# Mutations at an antibody interface with 7,8-dihydroneopterin aldolase

The site on this Saprospiraceae 7,8-dihydroneopterin aldolase posed a problem of mixed chemistry. Its helices and loops placed acidic and basic side chains close together, with hydrophobic patches among them, so a charge suited to one residue risked repelling its neighbor. The binder was an antibody Fv. All structures and binding outcomes described here came from computation, and none from experiment.

Target sequence: MAKIKLDGMSFYAHHGYYTHERTRGNNYMVDVTVETNIDGAALDDDLHQTINYEIIYRICSDIMEEPCKLIETVAFRIAHEIKKTFPKLKNIVVVLHKIKPELGGPVQSAQIIYKLK

Starting Fv: VH: EVQLQESGPSLVKPSQTLSLTCSVTGDSVTDDSWSWIRKFPGNKLEYMGYIDPTGETTYHPSLKSRISITRDTSKNQYYLQLNSVTTEDTATYYCARSRDDYWGQGTSVTVSS VL: DIVLTQSPATLSVTPGDSVSLSCRASQSATVTVHWYQQKSHESPRLLIKYASILESGIPSRFSGSGSGTDFTLSINSVETEDFGMYFCQQNHKRQATFGGGTKLEIK

A model of the two together, with the target as the first chain:
Amino acid sequence: MAKIKLDGMSFYAHHGYYTHERTRGNNYMVDVTVETNIDGAALDDDLHQTINYEIIYRICSDIMEEPCKLIETVAFRIAHEIKKTFPKLKNIVVVLHKIKPELGGPVQSAQIIYKLK
Amino acid sequence: EVQLQESGPSLVKPSQTLSLTCSVTGDSVTDDSWSWIRKFPGNKLEYMGYIDPTGETTYHPSLKSRISITRDTSKNQYYLQLNSVTTEDTATYYCARSRDDYWGQGTSVTVSS
Amino acid sequence: DIVLTQSPATLSVTPGDSVSLSCRASQSATVTVHWYQQKSHESPRLLIKYASILESGIPSRFSGSGSGTDFTLSINSVETEDFGMYFCQQNHKRQATFGGGTKLEIK
């Protein structure tokens, strides 16, 4: 079993509970970690037997382009779409960062960490 | 299991408004994006538009002046309104959960005098 | 928006033949191209998502490939239940469009 990570995927997106948040948008970052068996792909050097990073990136990008009120909903959707696309994956972890959220004072990021076994 | 079912009239006169309902079970209409798609005679599919979880809509540019998609969260339904129909709007109409394989059975609508 | 052109419009084949259906995008759709099957009097059925990922429950004789502008659906050894319409769909930049379809029919 190996852990595979796509780290630091950056998006400008329009999530938010309030309409003005969705109109203005914000910077987000997504990290995805999955656990998979790579023995067959490594043994045969075969892309079809391993995780396609481009597809995971596309899942994240597509879901980030669809506004939600809660970032929890976004993280949930990313994890579940990855699971539906690659049903044999286990221990999917999605970290969604809202960069510099407007909370009335300086904050570097607000994060939601969603784990799907 | 998610299920979608279209309902509405099968015959509409030109210049009238076509109104269709999609009833959703097994999921909440507020938890995903919900689409309307139509299939014309001759087997062409057109993606008409969708309503996202925030309640905002996106429409096909050719329909933007005539289309409205709305939802009722208490009934777990979403709706299509298409104004000023012509015979070119004759099609089978489907509701579907966006980016997913859950589709309704489709409802045939004929626009004729 | 992205225009999808499917070719050929019709394929007439004998069961057991292997076939490939083409979908060409007017600009890059990356891997965000999906394939649907629609038989007479049925709703569309998702076969392939993200160009190459076989949907659960779809027979392994179906496969997809491609990225960017050129996409292919392949059916290895066509069976009688495979006859019908095939559509590609893209959802890049939240503006979903369908190709014009390929009809797979018995020769």
């Amino acid at each position: 079993m190996a852990k595979i990570k796509l780290d630091g995927m950056s998006f400008y997106a329009h999530h938010g509970y309030y309409t003005h948040e969705r109109t203005r948008g914000n910077n987000y970052m997504v990290d995805v970690t999955v656990e998979t068996n790579i023995d067959g792909a490594a043994l045969d050097d075969d892309l079809h037997q391993t995780i396609n990073y481009e597809i995971i990136y596309r899942i994240c990008s597509d879901i980030m382009e669809e506004p939600c009120k809660l970032i929890e909903t976004v993280a949930f959707r990313i994890a579940h779409e990855i699971k539906k696309t690659f049903p044999k994956l286990k221990n999917i972890v999605v970290v969604l960062h809202k960069i510099k959220p407007e909370l009335g004072g300086p904050v570097q990021s607000a994060q939601i960490i969603y784990k799907l076994k | 299991e998610v299920q979608l079912q279209e309902s509405g009239p099968s015959l509409v006169k030109p210049s009238q408004t076509l109104s269709l309902t999609c009833s959703v079970t097994g999921d909440s209409v507020t938890d995903d994006s919900w689409s309307w798609i139509r299939k014309f005679p001759g087997n062409k599919l057109e993606y008409m538009g969708y309503i996202d979880p925030t309640g905002e809509t996106t429409y096909h540019p050719s329909l933007k002046s005539r289309i409205s998609i709305t939802r009722d969260t208490s009934k777990n339904q979403y709706y299509l309104q298409l104004n000023s129909v012509t015979t070119e709007d004759t099609a089978t109409y489907y509701c579907a959960r966006s980016r997913d394989d859950y589709w309704g059975q489709g409802t045939s609508v004929t626009v004729s005098s | 928006d992205i225009v999808l052109t499917q070719s050929p419009a019709t394929l007439s084949v004998t069961p057991g033949d292997s076939v490939s259906l083409s979908c060409r995008a007017s600009q890059s759709a990356t891997v965000t191209v999906h394939w649907y099957q629609q038989k007479s009097h049925e709703s569309p059925r998702l076969l392939i998502k993200y160009a190459s990922i076989l949907e659960s429950g779809i027979p392994s004789r179906f496969s997809g490939s491609g990225s960017g502008t050129d996409f292919t659906l392949s059916i290895n050894s066509v069976e009688t239940e495979d006859f019908g319409m095939y559509f590609c769909q893209q959802n890049h930049k939240r503006q979903a469009t369908f190709g014009g379809g390929t009809k797979l029919e018995i020769k």

The prefixes H: and L: mark the binder's heavy and light chains, and unprefixed residues belong to the target. Numbering runs sequentially along each chain and follows no antibody scheme. Each design was built on, and compared with, the template, meaning the best design up to that point.

## H:R97H, L:T32F and L:R94G

Computed binding fell sharply with these mutations, which were discarded. In the template, L:R94 of CDR-L3 lay against E65 and hydrogen-bonded to its backbone, L:T32 of CDR-L1 grazed R58 and D62, and H:R97 of CDR-H3 had no steady contact. The design had no reliable pose. Losing the arginine's reach or adding a bulky ring could have hurt, but the effects were inseparable.

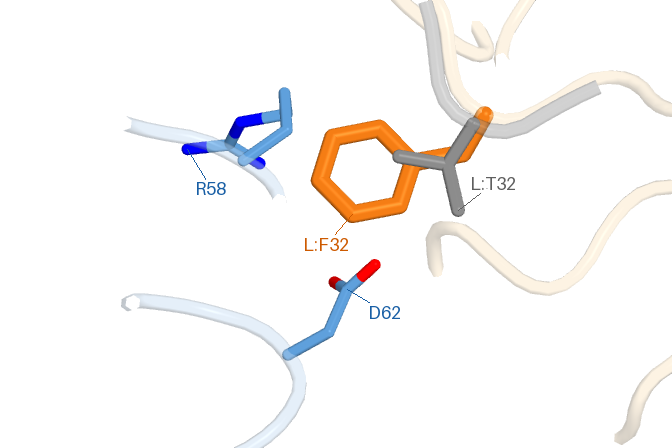
L:T32F near R58 and D62, overlaid on the template's pose, with the old side chain gray, the new one orange and target residues blue. Dashes in these pictures mark polar contacts in a single prediction; the text goes by what most predictions agree on, which may be fewer bonds.

## H:T54D

This CDR-H2 mutation alone caused a large drop in computed binding and was not kept. H:T54 had packed against R22, P67, C68 and K69, whereas the aspartate design could not be placed confidently. Despite the two basic residues, this patch probably favored nonpolar contact over a carboxylate that is costly to strip of water.

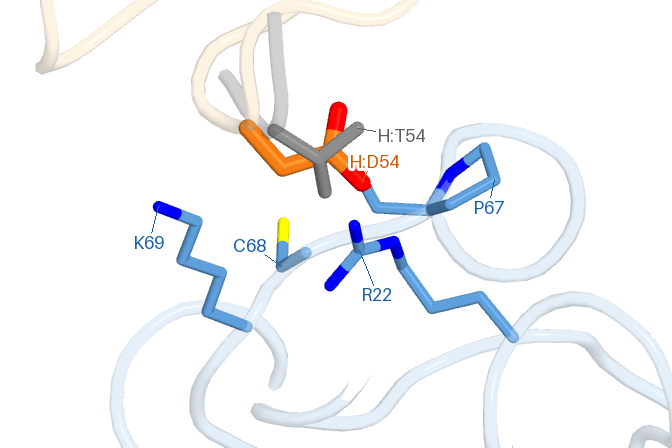
H:T54D with R22, P67, C68 and K69, overlaid on the template's pose.

## H:D32Y and L:T30R

Computed binding held level, and the template stayed. In CDR-H1, H:D32 had formed a salt bridge with R77 while sitting near the like-charged E66; tyrosine packed on R77 instead. In CDR-L1, L:T30 had only brushed R58, and arginine put a positive charge beside it. Relieving one repulsion while creating another may have balanced out.

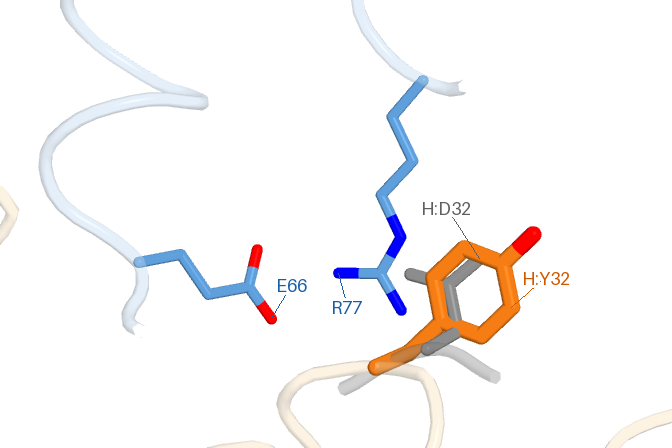
H:D32Y with E66 and R77.

## H:R97I

Isoleucine at this CDR-H3 position lowered computed binding and was rejected. H:R97 had no steady target contact, so lost contacts did not explain the decline or the uncertain pose. The arginine may have supported the loop's conformation.

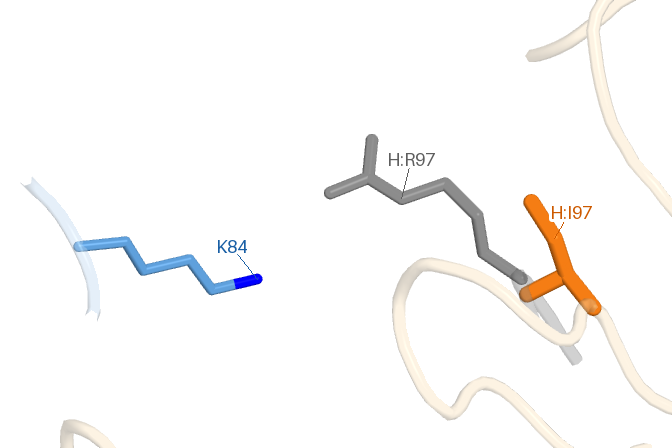
H:R97I with K84.

## H:D31E, H:S33T and H:R99P

Together these sent computed binding far down, and none was retained. In CDR-H1, the H:D31 backbone had hydrogen-bonded to R77, and H:S33 had bonded to E66. In CDR-H3, H:R99 had packed on D62 and I63 and bonded to the D62 backbone. No dependable pose remained. Proline might have distorted the loop, or threonine crowded E66, but neither was tested alone.

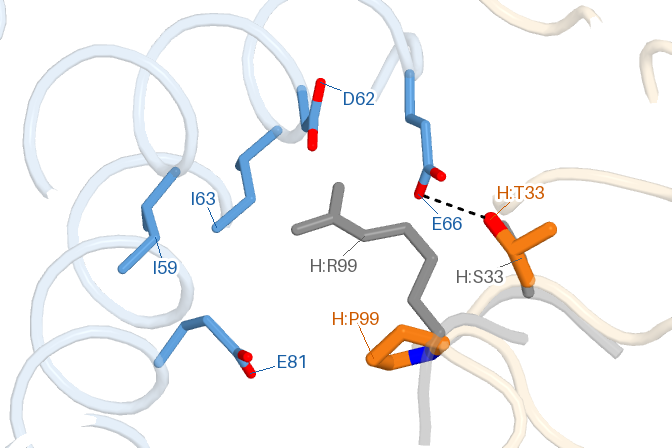
H:R99P and H:S33T with I59, D62, I63, E66 and E81.

## L:T32N

Computed binding was essentially unchanged, so the threonine stayed. Asparagine replaced marginal contact with R58 and D62 by a hydrogen bond to D62. Meanwhile, H:R99 lost its bond to the D62 backbone, and H:P53 shifted its packing from E66 to C68. The new bond appeared to be an exchange with no net gain.

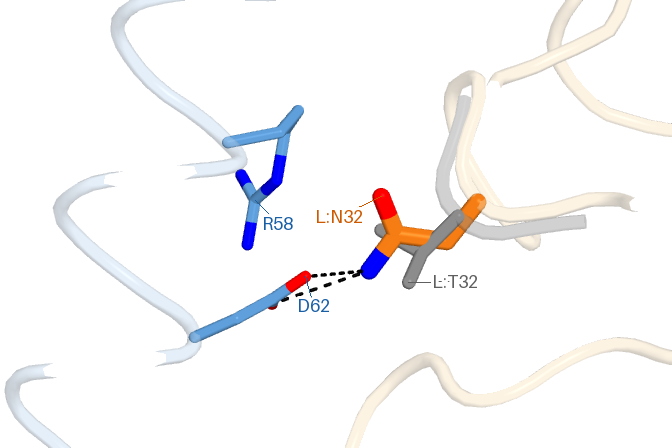
L:T32N with R58 and D62.

## H:D32E and L:R94L

The pair brought computed binding steeply down and was set aside. With no trustworthy pose, the fate of the H:D32 salt bridge to R77 was unknown. Glutamate preserved the negative charge near E66, while leucine could not reproduce a side-chain hydrogen bond from L:R94 to the E65 backbone. Both designs that removed L:R94 fared badly, suggesting that it mattered, although each carried other mutations.

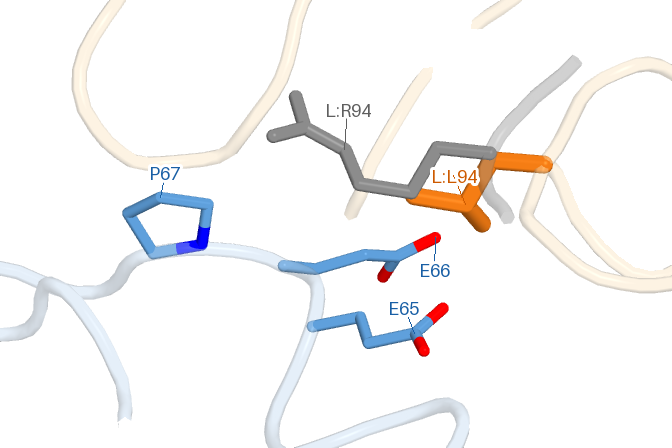
L:R94L with E65, E66 and P67.

## H:D32H

Computed binding went up with histidine, and this design became the template. The aspartate's salt bridge to R77 gave way to a hydrogen bond and packing against the same residue, without the negative charge near E66. H:S33 also gained a backbone hydrogen bond to E66, and H:R99 a salt bridge with E65.

A largely neutral ring plausibly suited a position between opposite charges. Tyrosine had also removed the charge, without a gain, but it had made no hydrogen bond to R77 and had been accompanied by L:T30R.

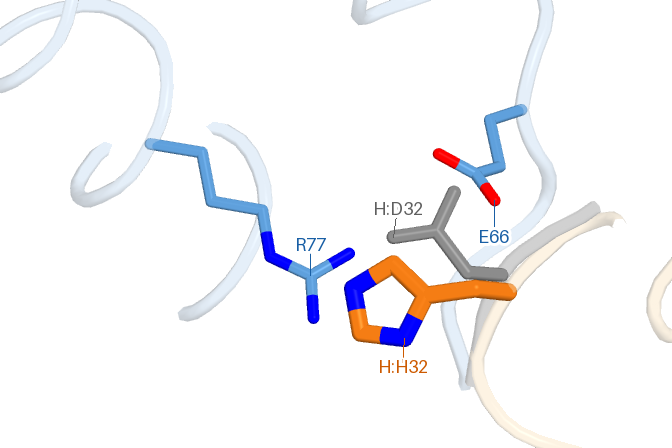
H:D32H with E66 and R77, with the previous binder overlaid on the new pose.

## H:S33T, H:R99Q and L:T30G

A large fall in computed binding followed, and the template was kept. H:S33 had bonded to E66 through its backbone, H:R99 had formed salt bridges with D62 and E65, and L:T30 had skimmed E54 and R58. The new pose was unreliable. H:S33T had now appeared in two steep declines, making it a suspect, though H:R99 was replaced in both as well.

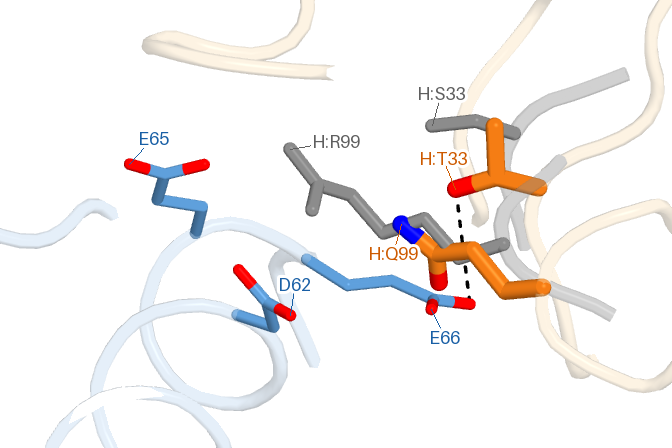
H:R99Q and H:S33T with D62, E65 and E66.

## H:S33Y

On its own, tyrosine drove computed binding far down and was not adopted. The serine's backbone had hydrogen-bonded to E66, and the mutant gave no credible pose. Because tyrosine retains those backbone atoms, its bulk probably prevented the close approach. A need for a small side chain would also fit both threonine designs.

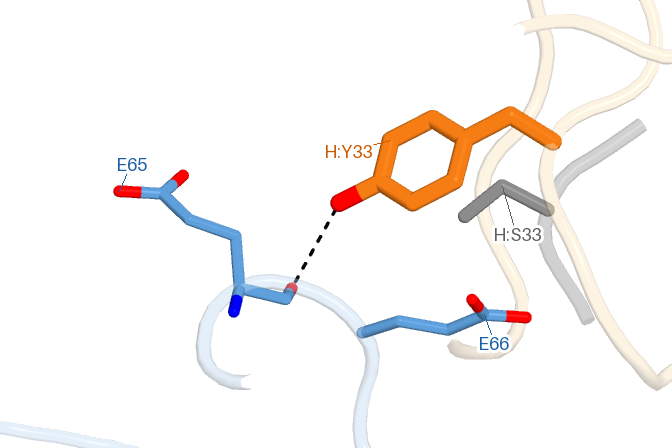
H:S33Y with E65 and E66.

## H:T54F

Phenylalanine raised computed binding and was carried forward. In this template, H:T54 packed only on R22 and P67, and the ring extended that contact to C68 and K69. An aromatic face can cover proline, cysteine and the aliphatic stems of basic residues. Together with the aspartate result, this suggested that the patch rewarded nonpolar surface.

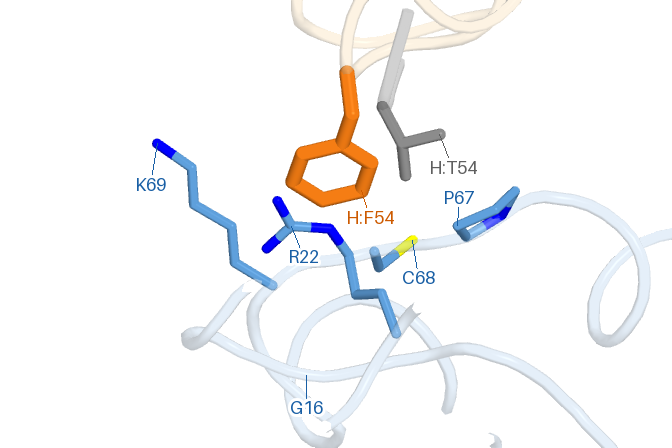
H:T54F with G16, R22, P67, C68 and K69, with the previous binder overlaid on the new pose.

## L:K49Q

Computed binding declined with this framework mutation, so the lysine was retained. L:K49 had formed a salt bridge with E81 and had both packed on and hydrogen-bonded to T85, whereas glutamine scarcely reached E81. Those interactions evidently outweighed any repulsion between the lysine and nearby K84.

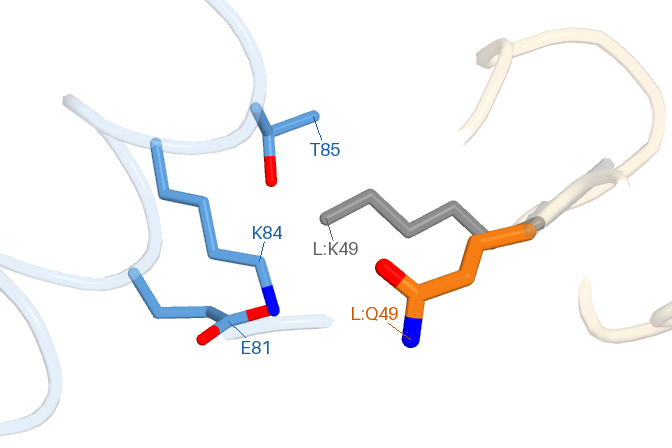
L:K49Q with E81, K84 and T85.

## H:D100Y, L:T32S and L:K93H

Computed binding rose, and all three mutations entered the template. The contacts offered little explanation. H:D100 of CDR-H3, initially paired with K84, no longer had a steady contact, and neither did tyrosine. L:S32 grazed R58 as threonine had, L:H93 of CDR-L3 lost the lysine's faint contact with E65, and L:T30 stopped packing on R58. No single mutation could be credited.

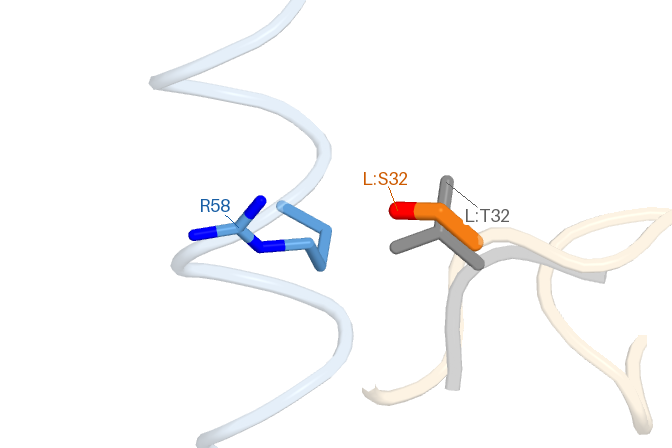
L:T32S with R58.

## H:R99L, L:Y50K and L:S52R

This combination cut computed binding severely and was dropped. In CDR-L2, L:Y50 had packed on I55, R58 and I59 and hydrogen-bonded to D62, while L:S52 had only brushed I55. H:R99 had packed on D62 and bonded to its backbone. The design had no secure pose. Replacing an aromatic ring on a hydrophobic patch and adding positive charges near R58 was a plausible cause, though not an isolated one.

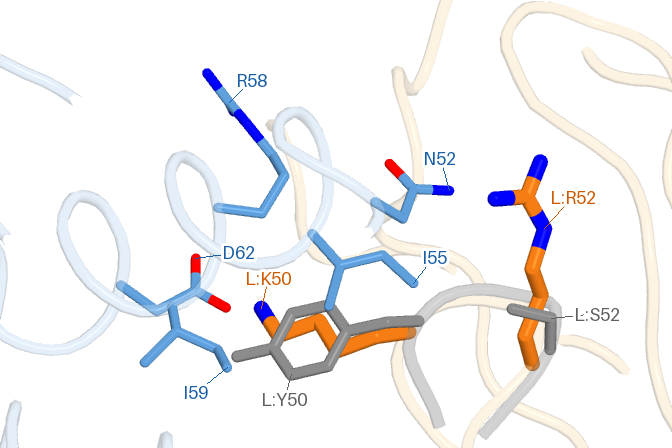
L:Y50K and L:S52R with N52, I55, R58, I59 and D62, overlaid on the template's pose.

## H:D52N and H:R99S

Computed binding stayed about the same, and neither mutation was kept. In CDR-H2, asparagine grazed P67 as aspartate had. H:S99 lost the arginine's contacts with D62, but CDR-L3 appeared to compensate: L:H93 packed on and hydrogen-bonded to E65, and L:R94 gave up packing on E65 while bonding to the D62 backbone. H:R99 was therefore replaceable here, which cautioned against blaming its loss alone for the earlier declines.

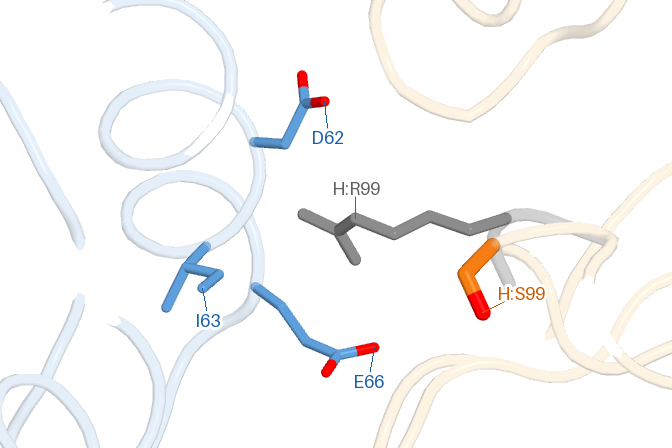
H:R99S with D62, I63 and E66.

## H:S98E and L:K49L

Computed binding went down, leaving the template in place. In CDR-H3, H:S98 had lightly touched E66, and glutamate set a like charge beside it. L:L49 made no steady contact, forfeiting the lysine's salt bridge with E81. Either could have contributed, and the latter agreed with the L:K49Q result.

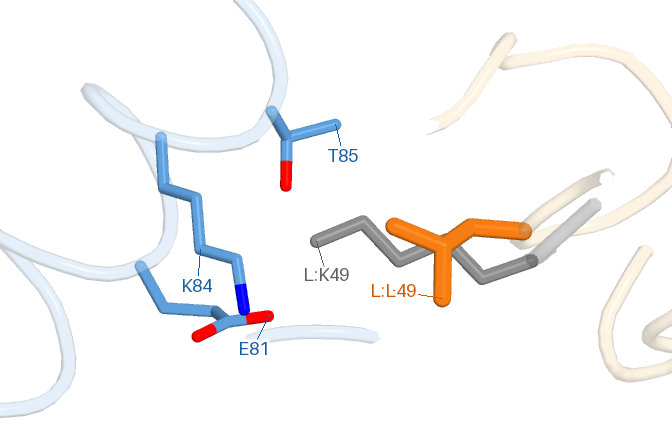
L:K49L with E81, K84 and T85.

## L:E55L and L:H92L

The two leucines increased computed binding and were adopted. Neither engaged the target appreciably: L:L55 of CDR-L2 lost the glutamate's slight contact with K84, and L:L92 of CDR-L3 grazed R58 as histidine had. Elsewhere, L:T30 gained a hydrogen bond to R58 and L:H93 one to E65. L:R94 exchanged packing on E65 for a salt bridge with E66, and L:K49 no longer lay close to K84. The benefit was probably indirect and could not be assigned to either leucine.

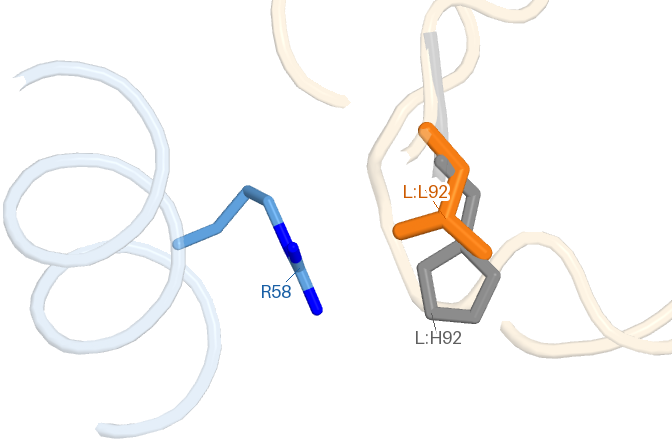
L:H92L with R58.

## H:S98A

Alanine left computed binding much as it was and was not taken forward. It removed only the serine's marginal contact with E66, suggesting that the hydroxyl contributed little.

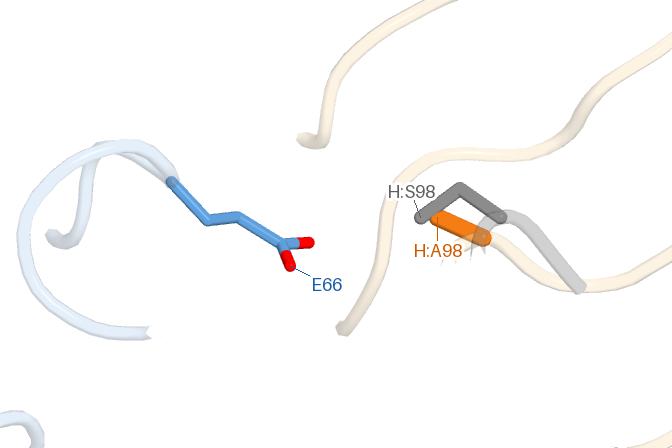
H:S98A with E66.

## The final design

The best design overall carried H:D32H, H:T54F, H:D100Y, L:T32S, L:E55L, L:H92L and L:K93H. Its computed binding was far above that of the starting Fv, and its interface was predicted with confidence.

Final Fv: VH: EVQLQESGPSLVKPSQTLSLTCSVTGDSVTDHSWSWIRKFPGNKLEYMGYIDPFGETTYHPSLKSRISITRDTSKNQYYLQLNSVTTEDTATYYCARSRYDYWGQGTSVTVSS VL: DIVLTQSPATLSVTPGDSVSLSCRASQSATVSVHWYQQKSHESPRLLIKYASILLSGIPSRFSGSGSGTDFTLSINSVETEDFGMYFCQQNLHRQATFGGGTKLEIK

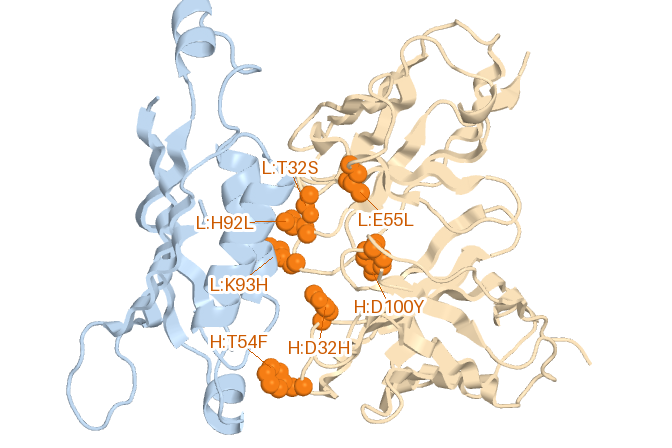
The final complex, with the target pale blue, the binder pale orange and side chains that differ from the start as orange spheres.

## What the predictions favored at this site

The predictions favored nonpolar cover on two patches. H:F54 lay against R22, P67, C68 and K69. L:V31, L:Y50 and L:I53 together covered the surface around I55, R58, I59, T85 and F86, although they were never varied alone.

Positive charge was favored opposite particular acids: L:K49 with E81 and, on less direct evidence, L:R94 with E66 and the E65 backbone. H:S33 appeared to need a small side chain to bond with E66. Further hydrogen bonds joined the H:D31 backbone to R77, L:T30 to R58, L:Y50 to D62, L:S67 to E54 and L:H93 to E65. Histidine was preferred to aspartate at H:32, between E66 and R77, although it was not among the final model's main contacts.

The predictions disfavored aspartate at H:54, bulk at H:33, loss of the L:K49 charge and isoleucine in place of H:R97. Placing acids near E66 also looked unhelpful. More generally, a new hydrogen bond did not guarantee higher computed binding, and residues with little direct contact could still change it.